# Binder side chains at a helical site on a DUF1643 protein

The site on this DUF1643 domain-containing protein poses a problem of mixed chemistry. Its helices expose aromatic and aliphatic side chains, bordered by acidic residues and arginines. A binder has to cover the nonpolar surface while accommodating charges of both signs.

Target sequence: MSNYLANRLRAEGVLMHKTATLSDCGTYRYRLGREWGSGIGTTYGFIGVNPSTADADEEDATTRKWRGFVERWDGDGYEVVNLFAYRATDVKQLKAADDPFGPENGIHMRRFLEEVDVIVPCWGSLAKVPKEHHEYVRYTLAWLRAGRAGKPLKHLGLTKGGDPKHPLMLPYSTKLEDFT

Starting minibinder sequence: MSEEEYKAIIEAILKERGKSEEDVDDLLEVVKKNPQYRFLLDLISGDKGPYSEIDVKILEAILEEYRRKRR

The predicted pose of the binder on its target:
Amino acid sequence: MSNYLANRLRAEGVLMHKTATLSDCGTYRYRLGREWGSGIGTTYGFIGVNPSTADADEEDATTRKWRGFVERWDGDGYEVVNLFAYRATDVKQLKAADDPFGPENGIHMRRFLEEVDVIVPCWGSLAKVPKEHHEYVRYTLAWLRAGRAGKPLKHLGLTKGGDPKHPLMLPYSTKLEDFT
Amino acid sequence: MSEEEYKAIIEAILKERGKSEEDVDDLLEVVKKNPQYRFLLDLISGDKGPYSEIDVKILEAILEEYRRKRR
């Protein structure tokens, strides 16, 4: 099968193994998985801000972008966790949730960090995140940068405020860089 | 995770820093009331250690912030 045809089939979800871990009530999505490789290559782990309301079977603009990057890096797939597991289309809707994190988010993030090969925070600017959560995000990044996950920690560029850029508006030529 | 489990984790992280029972109780209250810090504690505790200096520093910063706001 040609590389072009295989890439088209992956884009259409034919050659892709898709998983999602939701809370029982469906309010939270703790983890999303996309795997298309042999299993011996690199699995990239992305840390986003919050999930959209799309389910495991659908690709949106962000998941399409993650797939596009990982394909160009010759990776086998990606996993996604989020700073907030509450399913919303806009990070500002997190104010509507009594618990935007979800009771199991920390445990799922810890497993994710143990299971992926490369960790890529990409949650974007904190300007849109409620102020009461800004220190939590900074502590989370500091913990990761101290090497506590035991995995390479990389980013697709930093905002002016030092936050790892969200991939949606980035060209695929954007370099994957170490934090240091 | 139960209240007793969170308390044990906080005690384990702070063990070498000579923190009082009041420090542990205040952090437990923070975790109970603040999902963001519950998340952090779940993340830090993982497989129950070993814990490092950054883990202690994060709990100390949370405790200081809690006490400043309470005053």

All structures and binding effects described here come from computation, not measurement. Each mutant is made from, and compared with, the current lead, initially the starting design. The binder has 71 residues, so every residue with a higher number belongs to the target.

## Ile58 to Phe

Ile58, in binder helix 4, rests against the target's Tyr139 and Trp143. Replacing it with phenylalanine brings a large predicted loss. The new ring keeps Tyr139 but loses Trp143, suggesting that a branched aliphatic side chain fits this aromatic pair better than a rigid ring does.

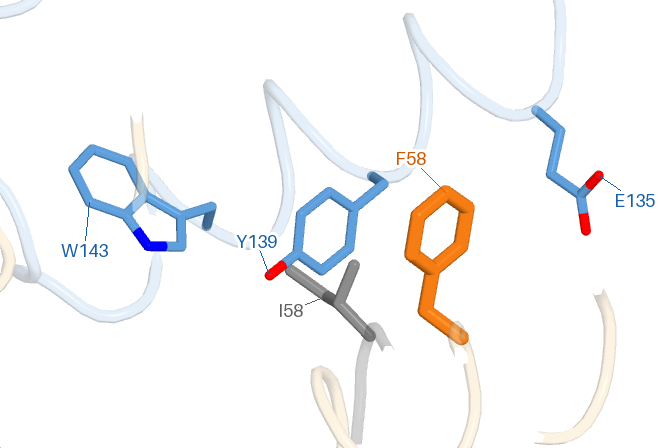
Ile58 to Phe near Tyr139 and Trp143, with the old side chain gray, the new one orange and target residues blue. The close-ups each come from a single predicted structure, whose polar contacts are dashed; some don't hold up in repeat predictions, and the text doesn't count them.

## Leu40 to Tyr, Leu43 to Phe and Ile62 to Gln

In binder helix 3, Leu40 touches Tyr136 and Tyr139, and Leu43 touches Met109, Arg110 and Trp143. Ile62 meets Tyr139 from helix 4. With all three replaced, predicted affinity falls sharply. No reliable binding arrangement emerges, so contacts cannot explain the result, although crowding by the larger rings is plausible.

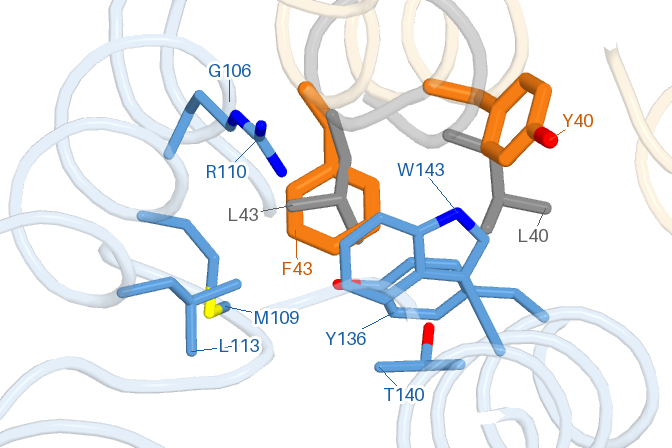
Leu43 to Phe and Leu40 to Tyr, with target Met109, Arg110, Tyr136 and Trp143.

## Gln36 to Tyr

Gln36, in helix 3, lies against Phe101 and Tyr136 and hydrogen-bonds to His133 and the Glu132 backbone. Tyrosine here is computed to be unfavorable. It adds packing against Glu135 and Tyr139 and bonds to the Tyr136 backbone, but these contacts apparently fail to compensate for the lost polar interactions.

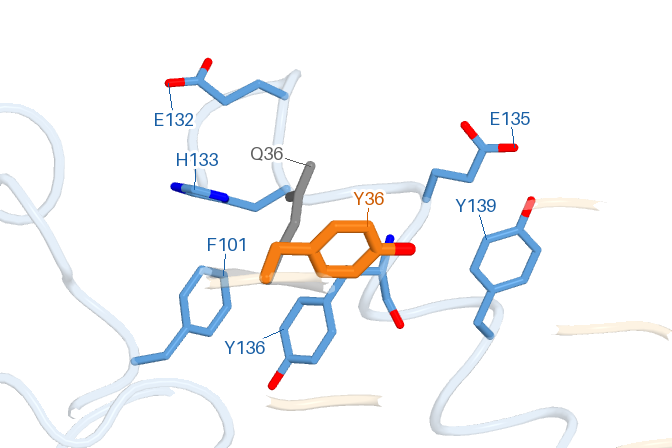
Gln36 to Tyr, with target Phe101, Glu132, His133 and Tyr136.

## Tyr37 to Arg

The binder's Tyr37 leans on the target's Tyr139. Arginine in its place leaves predicted affinity essentially unchanged, and the edit is not kept. Arg37 instead packs against Tyr136 and hydrogen-bonds to it, perhaps exchanging one modest interaction for another.

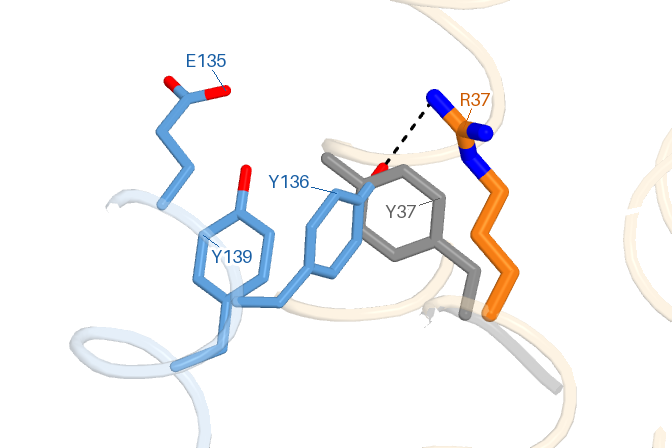
Tyr37 to Arg, with target Glu135, Tyr136 and Tyr139.

## Leu43 to Phe, Ile44 to Leu and Ser52 to Arg

Leu43 sits against Met109, Arg110 and Trp143, Ile44 touches Trp143, and the loop residue Ser52 hydrogen-bonds to Arg148. Together, the edits are predicted to diminish binding greatly. Leu44 retains Trp143, but Phe43 leaves Met109 and reaches Leu113, Arg148 and Ala149. Arg52 bonds to the Ala146 backbone while bringing positive charge beside Arg148. Repulsion and altered packing may both contribute.

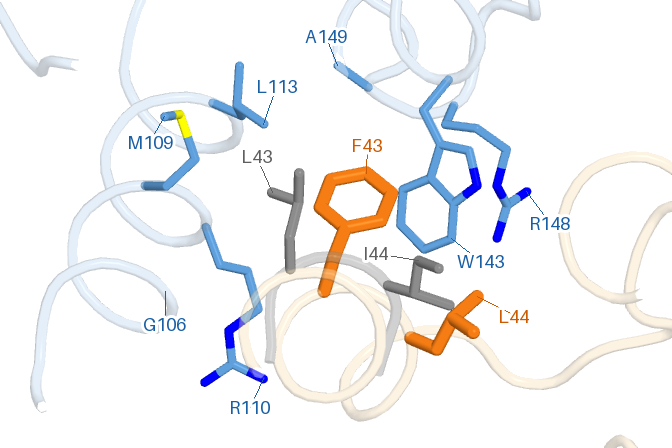
Leu43 to Phe and Ile44 to Leu, with target Met109, Leu113, Trp143 and Arg148.

## Gln36 to Ile

This edit removes the amide through which Gln36 bonds to Glu132 and His133. The predicted loss is large. Isoleucine still touches Phe101 and Tyr136, but its side chain cannot form hydrogen bonds, and the binder's Arg38 also loses its polar contacts. Nonpolar packing alone seems insufficient at position 36.

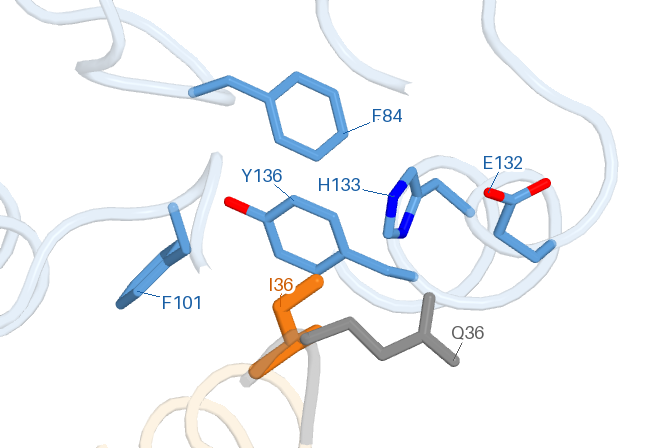
Gln36 to Ile, with target Phe101, Glu132, His133 and Tyr136.

## Pro35 to His, Arg38 to His and Ala61 to Met

Pro35 touches Asp99 and Phe101 in a target loop, where Arg38 forms a salt bridge with Asp99 and bonds to the Gly102 backbone. Ala61 meets Tyr139. Predicted affinity falls steeply for this mutant. His35 hydrogen-bonds to Asp99 and Met61 keeps Tyr139, but His38 finds no stable partner. Leu40, Ser52 and Ile54 also lose contacts, so the cost may be spread across the interface.

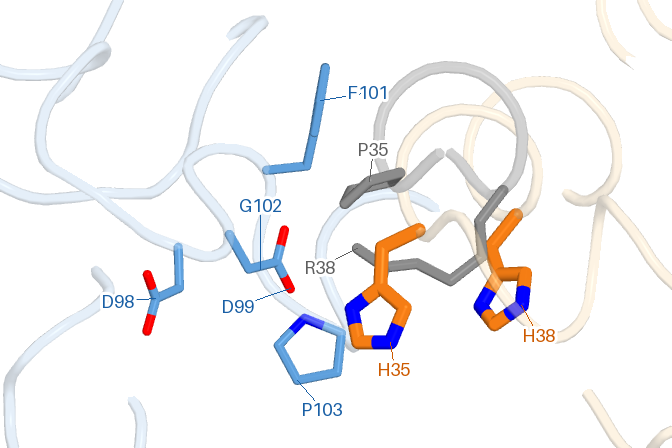
Pro35 to His and Arg38 to His, with target Asp99, Phe101, Gly102 and Pro103.

## Phe39 to Asp, Leu43 to Val and Ile58 to Arg

Phe39 nestles among Phe101, Asn105, Gly106, Met109 and Tyr136, while Leu43 and Ile58 both contact Trp143. The combination is computed to be highly unfavorable. The binder adopts a different pose, with Asp39 pairing with Arg110 and Arg111, Val43 touching Gly106 and Ile107, and Arg58 meeting Pro103. Introducing charges and shortening a leucine probably spoils the match to the original nonpolar surface.

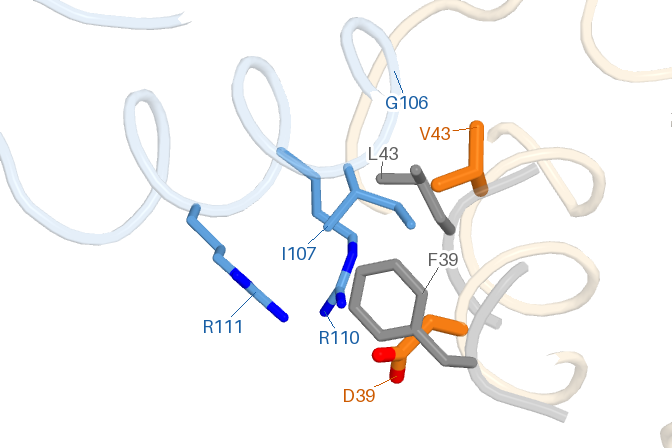
Phe39 to Asp and Leu43 to Val near target Ile107, Arg110 and Arg111, with the old binder superposed on the new pose.

## Asp47 to Pro

Asp47, in the loop between binder helices 3 and 4, lies near the similarly charged Glu114. Proline gives a predicted gain, and this mutant becomes the current lead. Pro47 packs against Trp143 and Arg148. The benefit may combine relief of repulsion, added nonpolar contact and a stiffer loop.

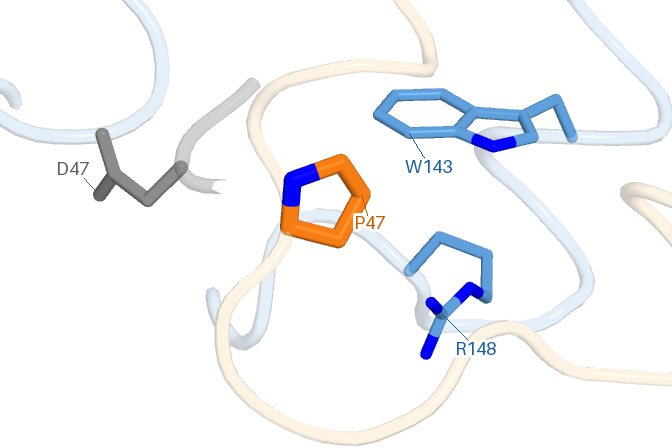
Asp47 to Pro near target Trp143 and Arg148, with the old binder superposed on the new pose.

## Gln36 to His, Tyr37 to Trp and Leu43 to Lys

Gln36 bonds to Glu132 and His133, Tyr37 touches Tyr139, and Leu43 contacts Met109, Arg110 and Trp143. Changing them together produces a large predicted loss. The binder cannot be placed with confidence, leaving no contacts to interpret. A lysine on nonpolar surface beside Arg110 could be costly, but its effect is not isolated.

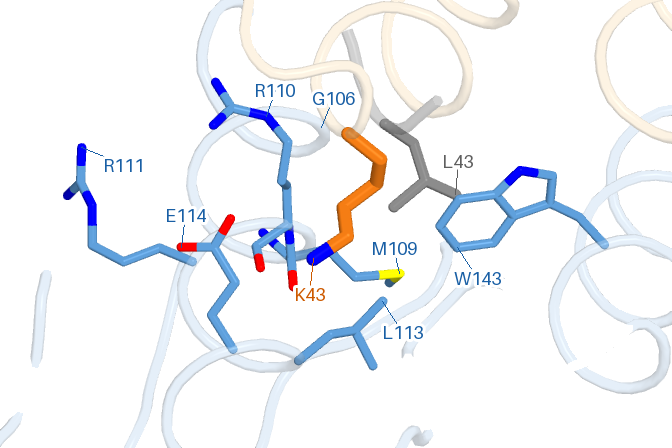
Leu43 to Lys near target Met109, Arg110 and Trp143, with the mutant superposed on the earlier design's pose.

## Ser45 to Ala

Ser45, late in helix 3, only grazes Arg110. Alanine is computed to be roughly neutral, so serine stays. The new side chain makes equally marginal contact, which suggests that the hydroxyl contributes little in this design.

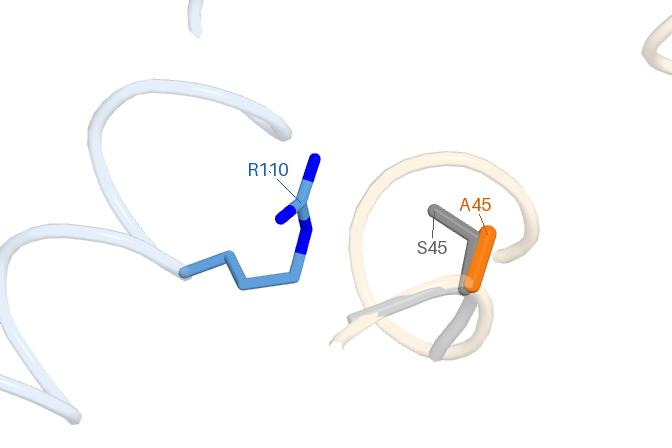
Ser45 to Ala, with target Arg110.

## Asp42 to Tyr

Asp42, in helix 3, touches Gly106 and Ile107, and its backbone hydrogen-bonds to Arg110. With tyrosine, predicted affinity rises, and the edit joins Pro47 in the current lead. Tyr42 preserves these contacts and adds packing against Arg110. This, with new contacts from Tyr37 and Ile62, may outweigh the loss of the Arg38 salt bridge and the bond between Gln36 and His133.

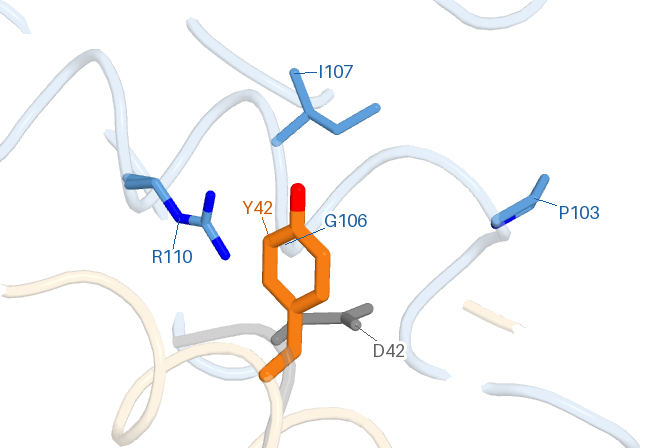
Asp42 to Tyr, with target Gly106, Ile107 and Arg110.

## Gln36 to Lys

In the current lead, Gln36 touches Phe101, His133 and Tyr136 and bonds to the Glu132 backbone. Lysine is predicted to diminish binding severely. It keeps the Glu132 bond but loses His133, and the neighboring Tyr37 disengages from Tyr136 and Tyr139. Like the tyrosine and isoleucine mutants, this points to a need for glutamine's particular shape and neutral polarity.

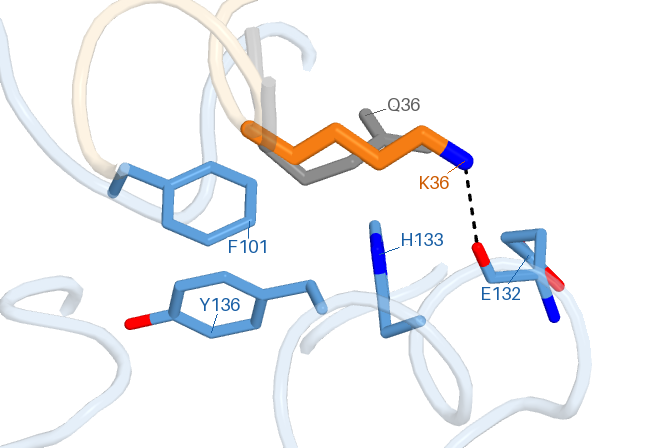
Gln36 to Lys, with target Phe101, Glu132, His133 and Tyr136.

## Tyr37 to Met, Tyr42 to Asp and Lys48 to Phe

Tyr37 contacts Tyr136 and Tyr139, Tyr42 covers Gly106, Ile107 and Arg110, and the loop residue Lys48 has no persistent target partner. This mutant is computed to be favorable and becomes the current lead, restoring the original Asp42.

Met37 keeps only Tyr136, and Asp42 gives up packing against Arg110, while the Arg38 salt bridge and the bond from Gln36 to His133 return. Phe48 settles among Arg110, Leu113, Trp143, Arg148 and Ala149, and its backbone bonds to Arg148. Filling this patch is a plausible source of the gain, though no mutant tests that edit alone.

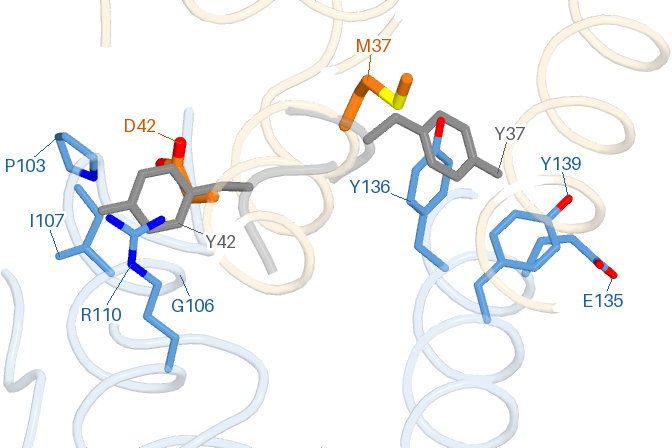
Tyr42 to Asp and Tyr37 to Met, with target Ile107, Arg110, Tyr136 and Tyr139.

## Ile54 to Val

Ile54, in helix 4, touches Ala142, Trp143, Ala146 and Arg148. Shortening it to valine makes no appreciable difference to predicted binding, and isoleucine is retained. Val54 loses only Ala142, so that contact appears dispensable.

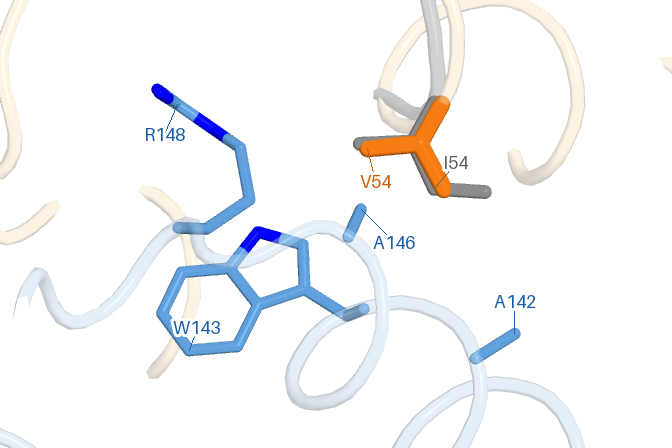
Ile54 to Val, with target Ala142, Trp143, Ala146 and Arg148.

## Leu43 to Gln, Phe48 to Asp and Ile58 to Met

Leu43, Phe48 and Ile58 all surround Trp143, and reach Met109, Leu113 and Tyr139, respectively. A large predicted loss follows their replacement. The binder shifts: Gln43 touches Arg110 and bonds to Arg148, Asp48 makes no lasting contact, and Met58 lies against Trp143 and Gly147. Gln36 also loses its hydrogen bonds. Reduced hydrophobic coverage is a likely cause, although the edits cannot be separated.

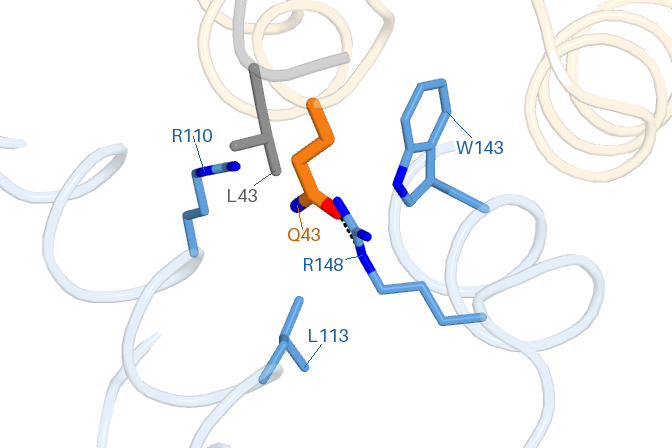
Leu43 to Gln near target Arg110, Trp143 and Arg148, with the old binder superposed on the new pose.

## Arg38 to Gln

Arg38 pairs with Asp99, bonds to the Gly102 backbone and touches Pro103. Predicted affinity holds about level with glutamine, and the current lead stands. Gln38 maintains none of these contacts, suggesting that they offer little net benefit, perhaps because water competes for the polar groups.

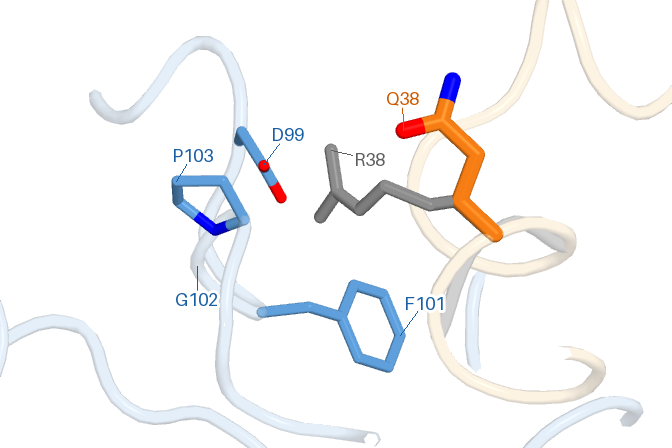
Arg38 to Gln, with target Asp99, Gly102 and Pro103.

## What the target asks of a binder

The best design overall carries Tyr37 to Met, Asp47 to Pro and Lys48 to Phe. It shows a large predicted gain over the start, with a confidently modelled interface.

Final sequence: MSEEEYKAIIEAILKERGKSEEDVDDLLEVVKKNPQMRFLLDLISGPFGPYSEIDVKILEAILEEYRRKRR

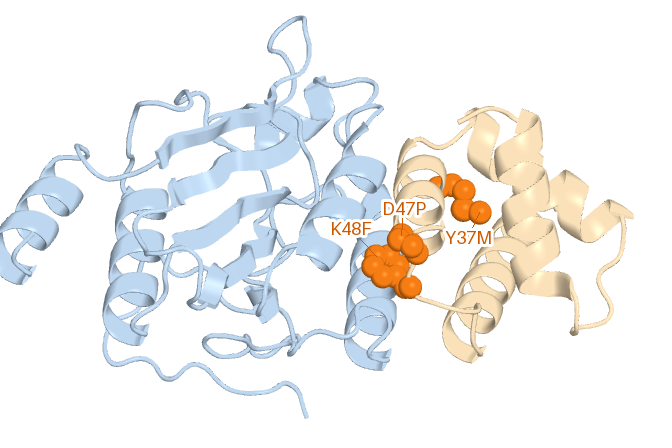
The final complex, with the target pale blue, the binder pale orange and side chains that differ from the start as orange spheres.

The predictions favor a hydrophobic center, with binder Phe39 against Phe101 and Met109, Leu40 against Tyr136, and aliphatic residues at 43, 44, 54 and 58 around Trp143. Much of this evidence comes from contacts and combined edits. In the binder loop, they favor proline at 47 and probably phenylalanine at 48. Among polar residues, Gln36 is preferred to every replacement tried, while Asp55 bonds to Trp143 and Arg148 but remains untested. Positions 37, 38, 42 and 45 allow some variation, and 54 accepts valine.

The predictions argue against replacing Gln36 or putting phenylalanine at 58. More tentatively, they disfavor a ring at 43, polar or charged residues in the hydrophobic center, and like charges beside the target's Glu114 or Arg148.